Client: My target is a DUF424 domain-containing protein from Nitrososphaerota. The site covers several strands, neighbouring loops and a short stretch of helix, and the binder is an antibody Fv.

Target: MFSARLINHKDTCMLNICDTELLGRTLNRGSFTLKISEKYYAEKVVEKEEAKEMLKRSDNINMVGKEIISLSVDMGIGTQDGVKEIDGVPFLIVFKM

Starting design: VH: QVQLVQSGAEVKKPGASVKVSCKGSGYTNTLRFMHWVRQAPGQRLEWIGEIRARKNKTYYNQKFKGRVTLTVDISASTAYMELSSLRSEDTAVYYCARLVYFDWSSYGLDVWGQGTLVTVSS VL: DVVMTQSPLSLPVTPGEPASISCRSSQSLLFIGEFSQLNWYLQKPGQSPQLLIYGAFFRASGVPDRFSGSGSGTDFTLKISRVEAEDVGVYYCMQTLYDPYTFGQGTKVEIK

Co-folded model of the target and the binder:
């Protein structure tokens, strides 16, 4: 299960999506902390097939968690080379051409 | 490294038009979200508009009331700003800048051209 | 248009001392949650602007940690913990939530 939020900025559709189990977790990023916050990710809980459709339609995608990232890589949208880890949690940001 | 290189300074008479070019290099995607900003002598920065090249969408500051046209030539990796019906108050340095989306749905103008001085004098 | 108001407009500083610049917007810049669409730029003498802070809080790549941003909604602050000679120039806040995007008047930071 994935938690997702779609955000429109002009003609650009931005997707924030994470593995639902990661919601509420606080991560250490250098001198400040990051929260995997419901306000950024939890507009809707979606299953795999709907997550695929969101990934396909969005222009900019912020992903947190190994399951959503693996899905994006399997679809050819994300790449493992772009994955960064924060506090053992993988992040991937995609800006579609 | 991403760079934006602008065309040279221009001197124009009132009523003329000017077309400033902005050539991008260092990343194939540099021109996707191009902004134009000007600065009259001793004044604050002023946003002119943006062009979103992939969908060919433009957004203009209404202050310019149809006098500005933004375009992008993808094959030449060059963005253009054309300003018509020039007035003396249009004398300014004109900058191109790219917008980048950051994490947490934030965005900003991370790379700027060197600026193009446009002087409008009678 | 959203009016951005900076204070002070001129800020003479002694090297090594802290500096603080205030920016107020005429409308809330909250976008999602607690983050605001506010940028800070530095324009060094004779140069193009350079991005310092995005999202009111986050340092852009390569910006020294002596720069910090704070604030939310309508009231924002840029702090330099210890001013260096290379920090001179004009600092602008910029809102990017509403068209047209608008800048503050600028704060000229000088070594005295």
């Amino acid at each position: 299960m994935f938690s997702a939020r779609l955000i429109n900025h002009k003609d650009t559709c931005m997707l924030n999506i994470c593995d639902t189990e990661l919601l509420g977790r606080t991560l250490n990023r250098g001198s400040f902390t990051l929260k995997i916050s419901e306000k950024y990710y939890a507009e809707k809980v979606v299953e795999k097939e709907e997550a695929k459709e969101m990934l396909k339609r969005s222009d900019n995608i912020n992903m947190v968690g190994k399951e959503i990232i693996s899905l994006s890589v399997d679809m050819g949208i994300g790449t493992q080379d772009g994955v960064k880890e924060i506090d053992g949690v993988p992040f991937l940001i995609v800006f579609k051409m | 490294q991403v760079q934006l290189v602008q065309s040279g300074a221009e001197v124009k008479k009132p009523g003329a038009s000017v077309k400033v070019s902005c050539k991008g290099s260092g990343y194939t995607n540099t021109l996707r979200f191009m902004h134009w900003v000007r600065q009259a002598p001793g004044q604050r920065l002023e946003w002119i508009g943006e062009i979103r090249a992939r969908k060919n969408k433009t957004y203009y500051n209404q202050k310019f009331k149809g006098r500005v046209t933004l375009t992008v030539d993808i094959s030449a990796s060059t963005a253009y700003m054309e300003l018509s019906s020039l007035r003396s108050e249009d004398t300014a340095v004109y900058y191109c800048a790219r917008l980048v989306y950051f994490d947490w749905s934030s965005y900003g103008l991370d790379v700027w051209g060197q600026g193009t001085l446009v002087t409008v004098s009678s | 248009d959203v009016v951005m108001t900076q204070s002070p407009l001129s800020l003479p500083v002694t090297p090594g001392e802290p500096a603080s610049i205030s920016c107020r917007s005429s409308q809330s810049l909250l976008f999602i949650g607690e983050f605001s669409q506010l940028n800070w730029y530095l324009q060094k003498p004779g140069q193009s602007p350079q991005l310092l802070i995005y999202g009111a809080f986050f340092r852009a790549s390569g910006v020294p940690d002596r720069f910090s941003g704070s604030g939310s909604g309508t009231d924002f602050t840029l702090k330099i913990s210890r001013v260096e000679a290379e920090d001179v120039g004009v600092y602008y806040c910029m809102q990017t939530l509403y068209d047209p995007y608008t800048f503050g008047q600028g704060t000229k930071v000088e070594i005295k």

Consultant: Every structure here is computed, and every verdict on binding comes from a prediction about the interface, not a measurement. Binder residues carry HC or LC for the heavy or light chain, numbered sequentially along each; unprefixed residues belong to the target. Each step is compared with the reference, the best design so far.

Client: What does HC Y59D + LC F57P do?

Consultant: HC Y59 rests against K10, and LC F57 against F32. Predicted affinity decreases, so the starting design remains the reference. The variant has no reliable pose. Losing either aromatic contact could matter, as could proline's constraint on the backbone.

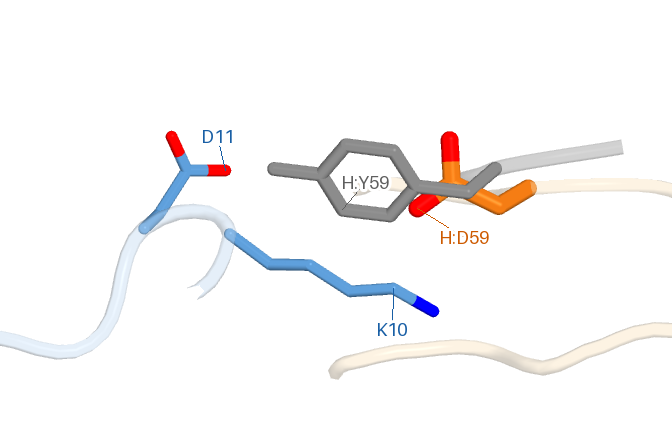
HC Y59D near K10 and D11, with the old side chain gray, the new one orange and target residues blue. These views use one predicted model apiece and draw its polar contacts as dashes; the discussion ignores those that don't recur across predictions.

Client: And HC N29V?

Consultant: This CDR-H1 asparagine touches M97, the target's last residue. The replacement ranks lower and is dropped. Its contacts are uncertain, but a branched, nonpolar valine may suit the loop's shape less well.

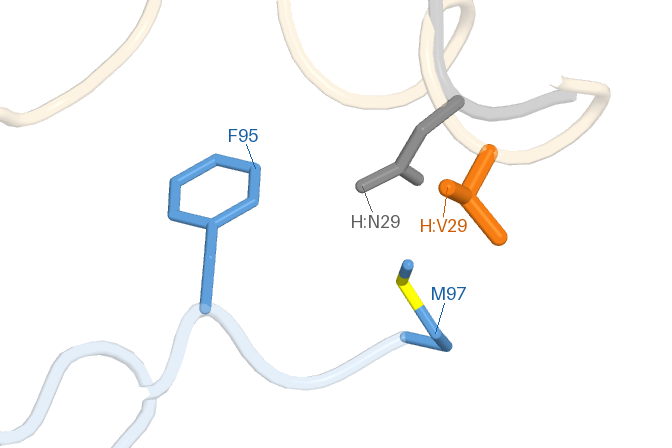
HC N29V beside F95 and M97.

Client: What about HC Y107L, in CDR-H3?

Consultant: The tyrosine lies against H9 and hydrogen-bonds to it. Predicted affinity is essentially unchanged, and the reference keeps tyrosine. Leucine only grazes H9, while HC W104 gains a contact with F91. The hydrogen bond may be dispensable, or its loss offset.

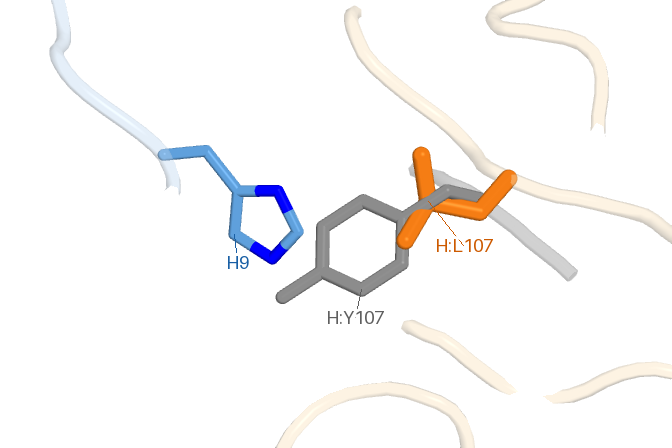
HC Y107L beside H9.

Client: How does HC Y59A fare?

Consultant: It removes the CDR-H2 ring that leans on K10, and is expected to reduce affinity. No dependable pose emerges, but this single replacement suggests that the tyrosine matters, perhaps by covering the hydrocarbon part of the lysine.

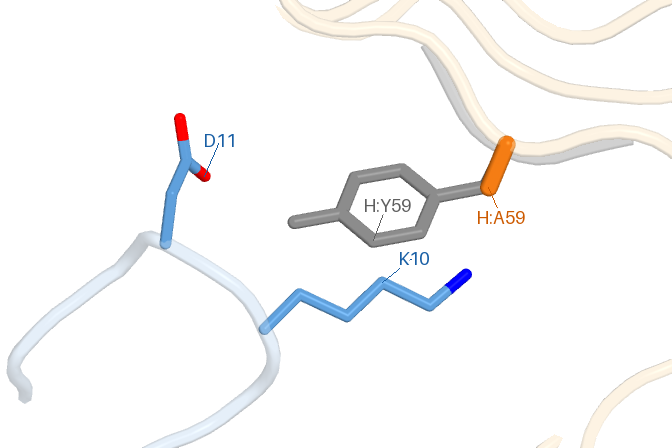
HC Y59A overlaid on the reference pose, near K10 and D11.

Client: What happens with LC F31W?

Consultant: The phenylalanine, in CDR-L1, contacts I7 and M14. Predicted affinity increases, and this becomes the reference. Tryptophan keeps only the I7 contact. Its larger ring may cover the hydrophobic strand surface better, though the contacts alone don't explain the gain.

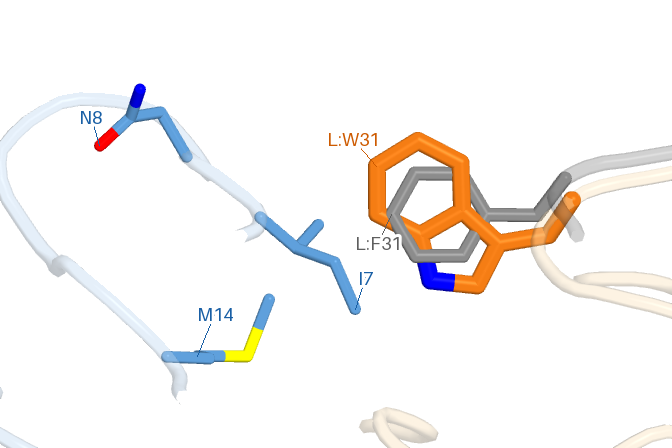
LC F31W with I7, N8 and M14.

Client: And HC Y101F?

Consultant: This CDR-H3 tyrosine hydrogen-bonds to H9 and T12, and packs against both as well as M14, N60 and F95. The variant ranks lower. Phenylalanine retains M14, N60 and F95 but loses H9 and T12, so the hydroxyl probably ties the ring to that polar patch.

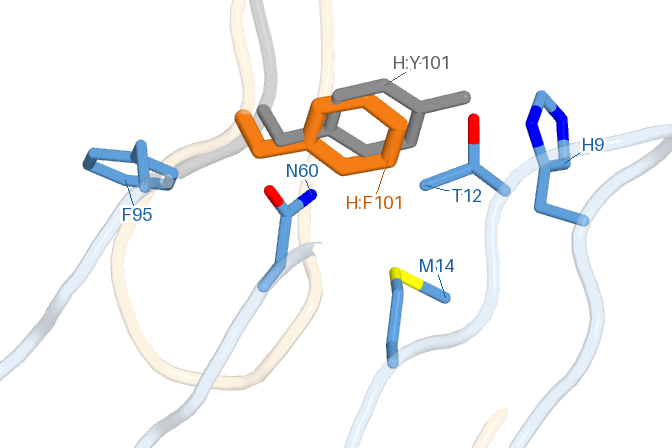
HC Y101F among H9, T12, M14, N60 and F95.

Client: What about HC Y107G?

Consultant: It removes the side chain bonded to H9, and is predicted to destabilize the complex greatly, leaving no trustworthy pose. Since leucine is tolerated, the likely need is for bulk, or for a backbone less flexible than glycine's.

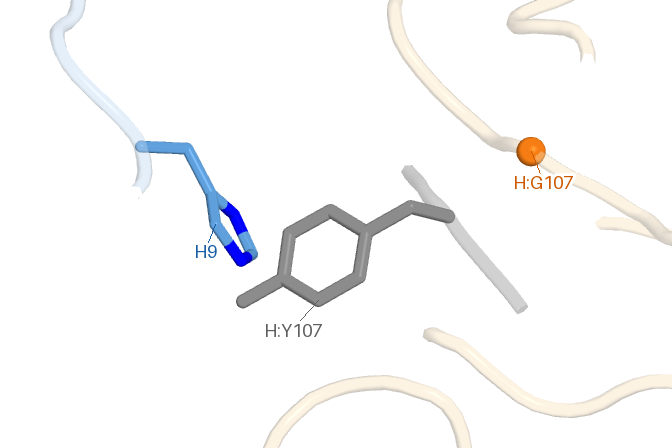
HC Y107G next to H9.

Client: What does HC W104N do?

Consultant: The tryptophan reaches from CDR-H3 to L34, Y40 and Y41. The replacement is expected to enhance affinity and joins LC F31W in the reference. Asparagine settles against M14 and N60, hydrogen-bonding to N16 and the L15 backbone. Meanwhile HC S105 gives up M14 and N16, and LC W31 shifts from I7 to H9 and M14. A small amide seems to let the loop pair with polar groups on the strands.

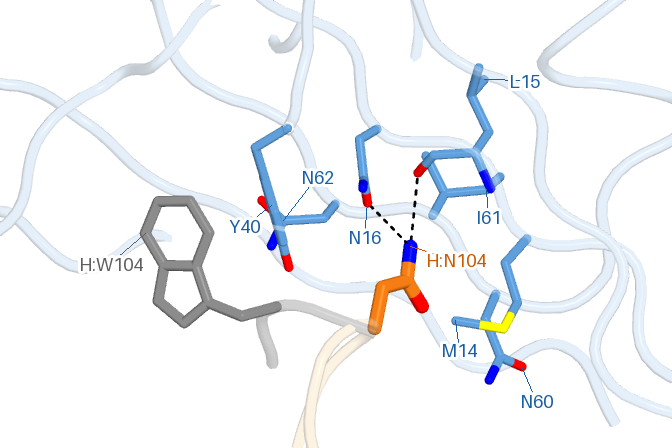
HC W104N with M14, L15, N16, Y40 and N60.

Client: And LC E34D + LC F35I?

Consultant: In CDR-L1, LC E34 only brushes K39, and LC F35 has no persistent target contact in this reference. The pair ranks higher, and both are carried forward. Aspartate forms a salt bridge with K39 on the helix, isoleucine finds no lasting partner, and HC R54 gains a hydrogen bond to the M97 backbone. The shorter acid may place its charge better, but neither replacement can be credited alone.

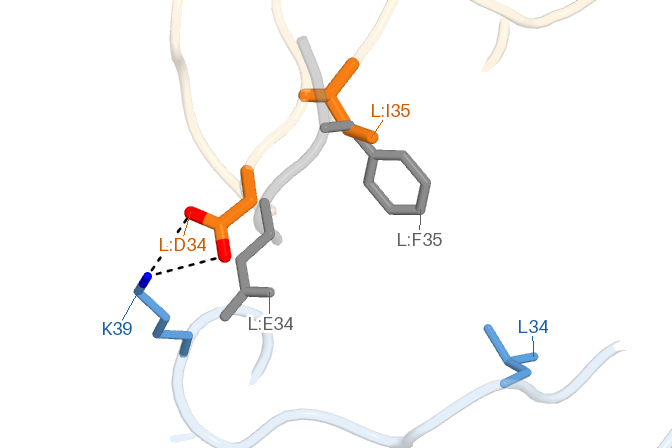
LC E34D + LC F35I near target residues L34 and K39.

Client: How about HC Y101L + HC N104Q?

Consultant: HC Y101 contacts H9, T12, M14 and F95, while HC N104 bonds to L15 and N16. Predicted affinity decreases sharply, and the variant cannot be placed reliably. Leucine lacks the ring and hydroxyl, and glutamine holds its amide farther out; either could spoil the fit.

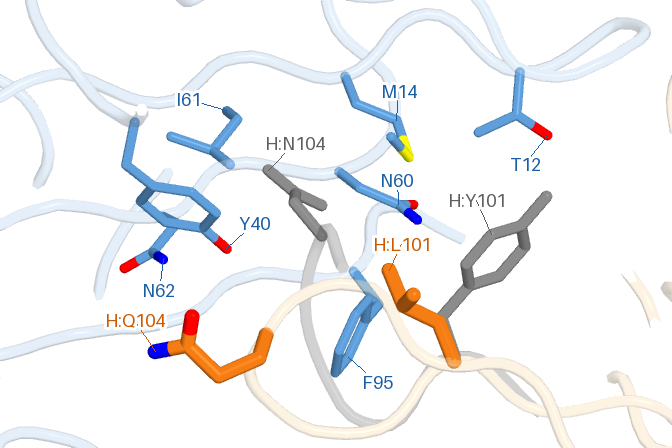
HC Y101L + HC N104Q overlaid on the reference pose, near T12, M14, N60 and F95.

Client: What about HC E50D + HC R52L, in CDR-H2?

Consultant: HC E50 packs against K10 and pairs with its charge. HC R52 touches K10, forms a salt bridge with D11 and hydrogen-bonds to T12. This step ranks far lower. Aspartate keeps the K10 bridge without the packing, and leucine merely rests on D11. New hydrogen bonds from HC Y59 apparently cannot compensate for the thinner network around this loop.

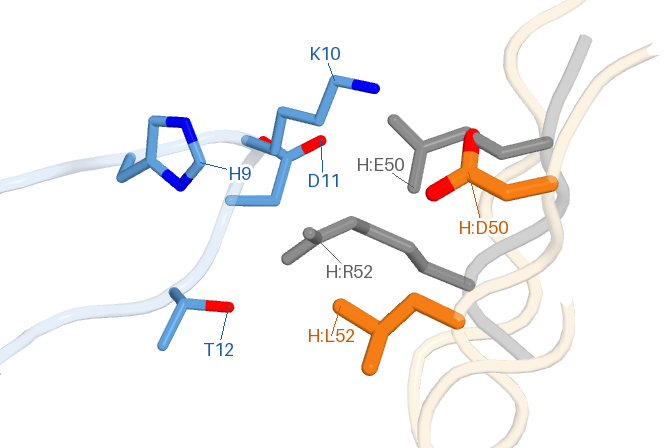
HC E50D + HC R52L with H9, K10, D11 and T12.

Client: And HC E50Y alone?

Consultant: Replacing the glutamate paired with K10 is expected to reduce affinity substantially. Tyrosine still touches the lysine but offers no negative charge, and HC R54 loses its links to D59 and M97. The missing salt bridge is a likely cause, perhaps compounded by the ring's bulk.

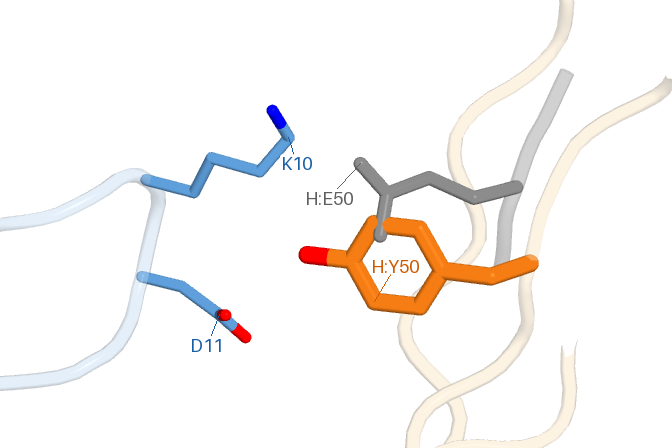
HC E50Y beside K10 and D11.

Client: What comes of HC R32G + HC E50D?

Consultant: HC R32, in CDR-H1, hydrogen-bonds to the backbone of K96 and M97, and HC E50 holds K10. The pair is predicted to destabilize the complex severely. Glycine makes no lasting contact, while aspartate again keeps the salt bridge. Releasing the target's tail may be costly, but the shorter acid is never tested alone and could share the blame.

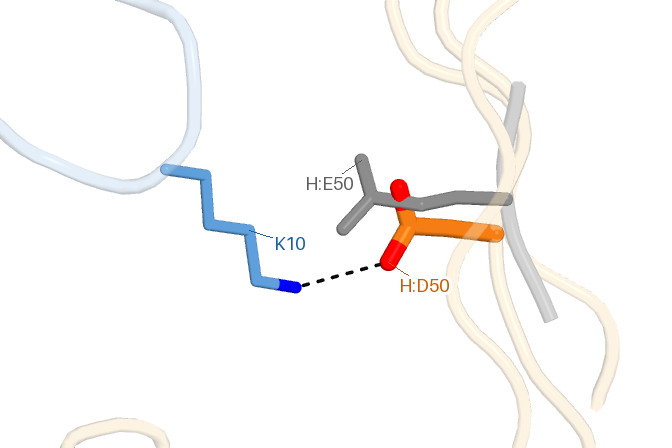
HC E50D beside K10.

Client: And HC D103S + HC Y107N?

Consultant: HC D103 only skims Y40, I93 and F95, while HC Y107 bonds to H9. Predicted affinity decreases steeply. HC S103 makes a backbone hydrogen bond with N62, but HC N107 hardly reaches H9. HC Y101 also loses its packing with T12 and F95, and HC N104 with M14. That fits a need for hydrophobic bulk at HC position 107 to support CDR-H3, although the serine may contribute.

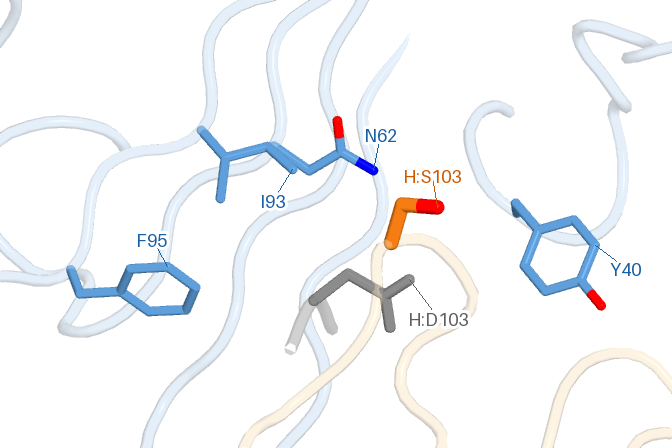
HC D103S with Y40, N62, I93 and F95.

Client: What does HC N104Q + LC Y101T do?

Consultant: HC N104 bonds to L15 and N16, and LC Y101, in CDR-L3, hydrogen-bonds to K10. The variant ranks much lower, with no credible pose. Glutamine may be too long and threonine too short to keep those bonds; their effects cannot be separated.

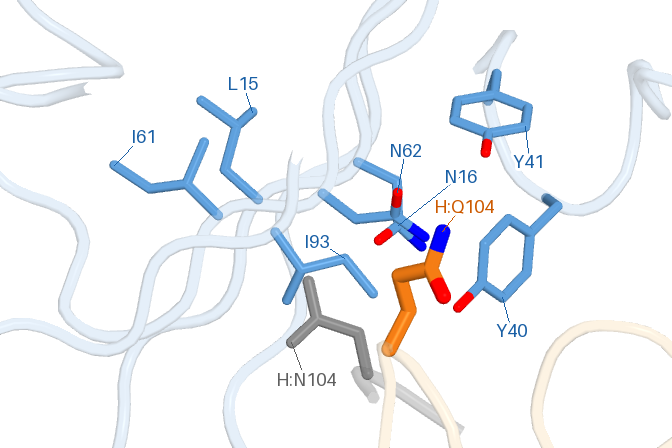
HC N104Q overlaid on the reference pose, near L15, N16, Y40 and N62.

Client: How about HC R52N + HC Y101F?

Consultant: The arginine engages K10, D11 and T12, and the tyrosine hydrogen-bonds to H9. Together the replacements are expected to reduce affinity greatly. Asparagine hydrogen-bonds to D11 without a charge pairing, and phenylalanine keeps only M14 and F95. HC Y101F already ranks lower alone in an earlier reference, and losing the arginine plausibly adds to that.

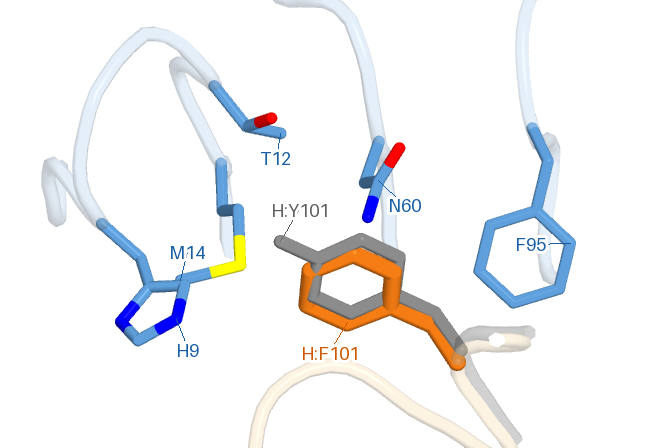
HC Y101F with H9, T12, M14, N60 and F95.

Client: And LC D99G?

Consultant: This CDR-L3 aspartate also forms a salt bridge with K10. Predicted affinity decreases. Glycine has no stable partner, and packing is lost between HC E50 and K10 and between HC R52 and D11. The lysine seems best held by acids from both chains.

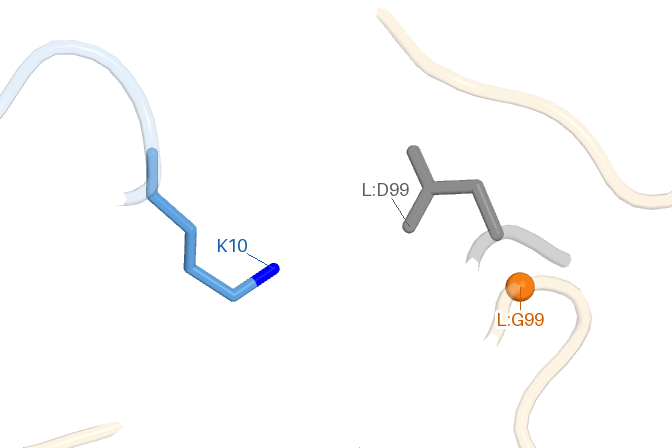
LC D99G beside K10.

Client: What about LC D34I?

Consultant: The aspartate pairs with K39. Replacing it is predicted to destabilize the complex strongly, and the new contacts cannot be trusted. Isoleucine cannot answer the lysine's charge, which supports a role for that salt bridge.

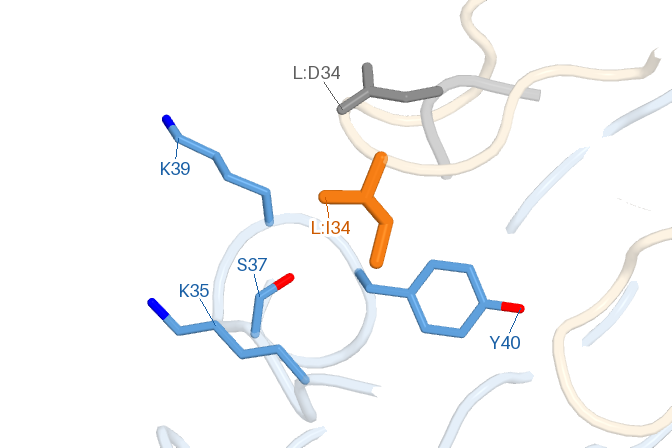
LC D34I near K35, S37, K39 and Y40.

Client: Which design is best overall?

Consultant: The one carrying HC W104N + LC F31W + LC E34D + LC F35I. It ranks far higher than the start, though confidence in its predicted interface is only moderate.

Final design: VH: QVQLVQSGAEVKKPGASVKVSCKGSGYTNTLRFMHWVRQAPGQRLEWIGEIRARKNKTYYNQKFKGRVTLTVDISASTAYMELSSLRSEDTAVYYCARLVYFDNSSYGLDVWGQGTLVTVSS VL: DVVMTQSPLSLPVTPGEPASISCRSSQSLLWIGDISQLNWYLQKPGQSPQLLIYGAFFRASGVPDRFSGSGSGTDFTLKISRVEAEDVGVYYCMQTLYDPYTFGQGTKVEIK

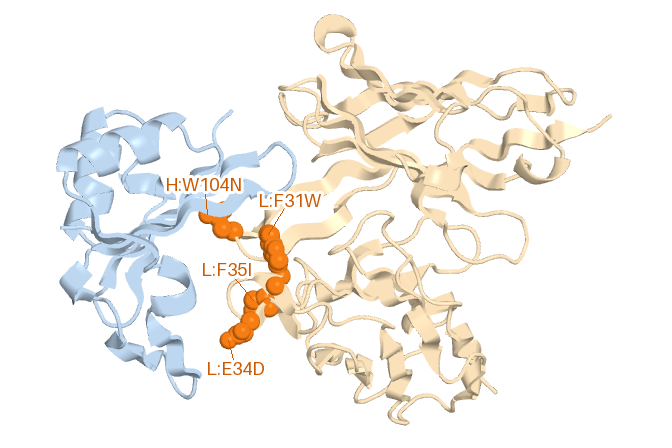
The final complex, with the target pale blue, the binder pale orange and side chains that differ from the start as orange spheres.

Client: So what does this target want from a binder?

Consultant: The predictions favor a charged network around the K10 and D11 loop: acids at HC E50 and LC D99, a ring at HC Y59, and probably arginine at HC R52. Across the strands they favor HC Y101 with its hydroxyl, a short amide at HC N104 and a large aromatic at LC W31. HC position 107 appears to need bulk, with tyrosine or leucine serving. At the edges they favor LC D34 facing K39, and HC N29 and probably HC R32 against the target's tail.

They disfavor removing the acids that meet K10 or K39, or cutting the supporting tyrosines down to alanine or glycine. Shortening HC E50 or lengthening HC N104 also looks risky, though that evidence comes only from paired replacements.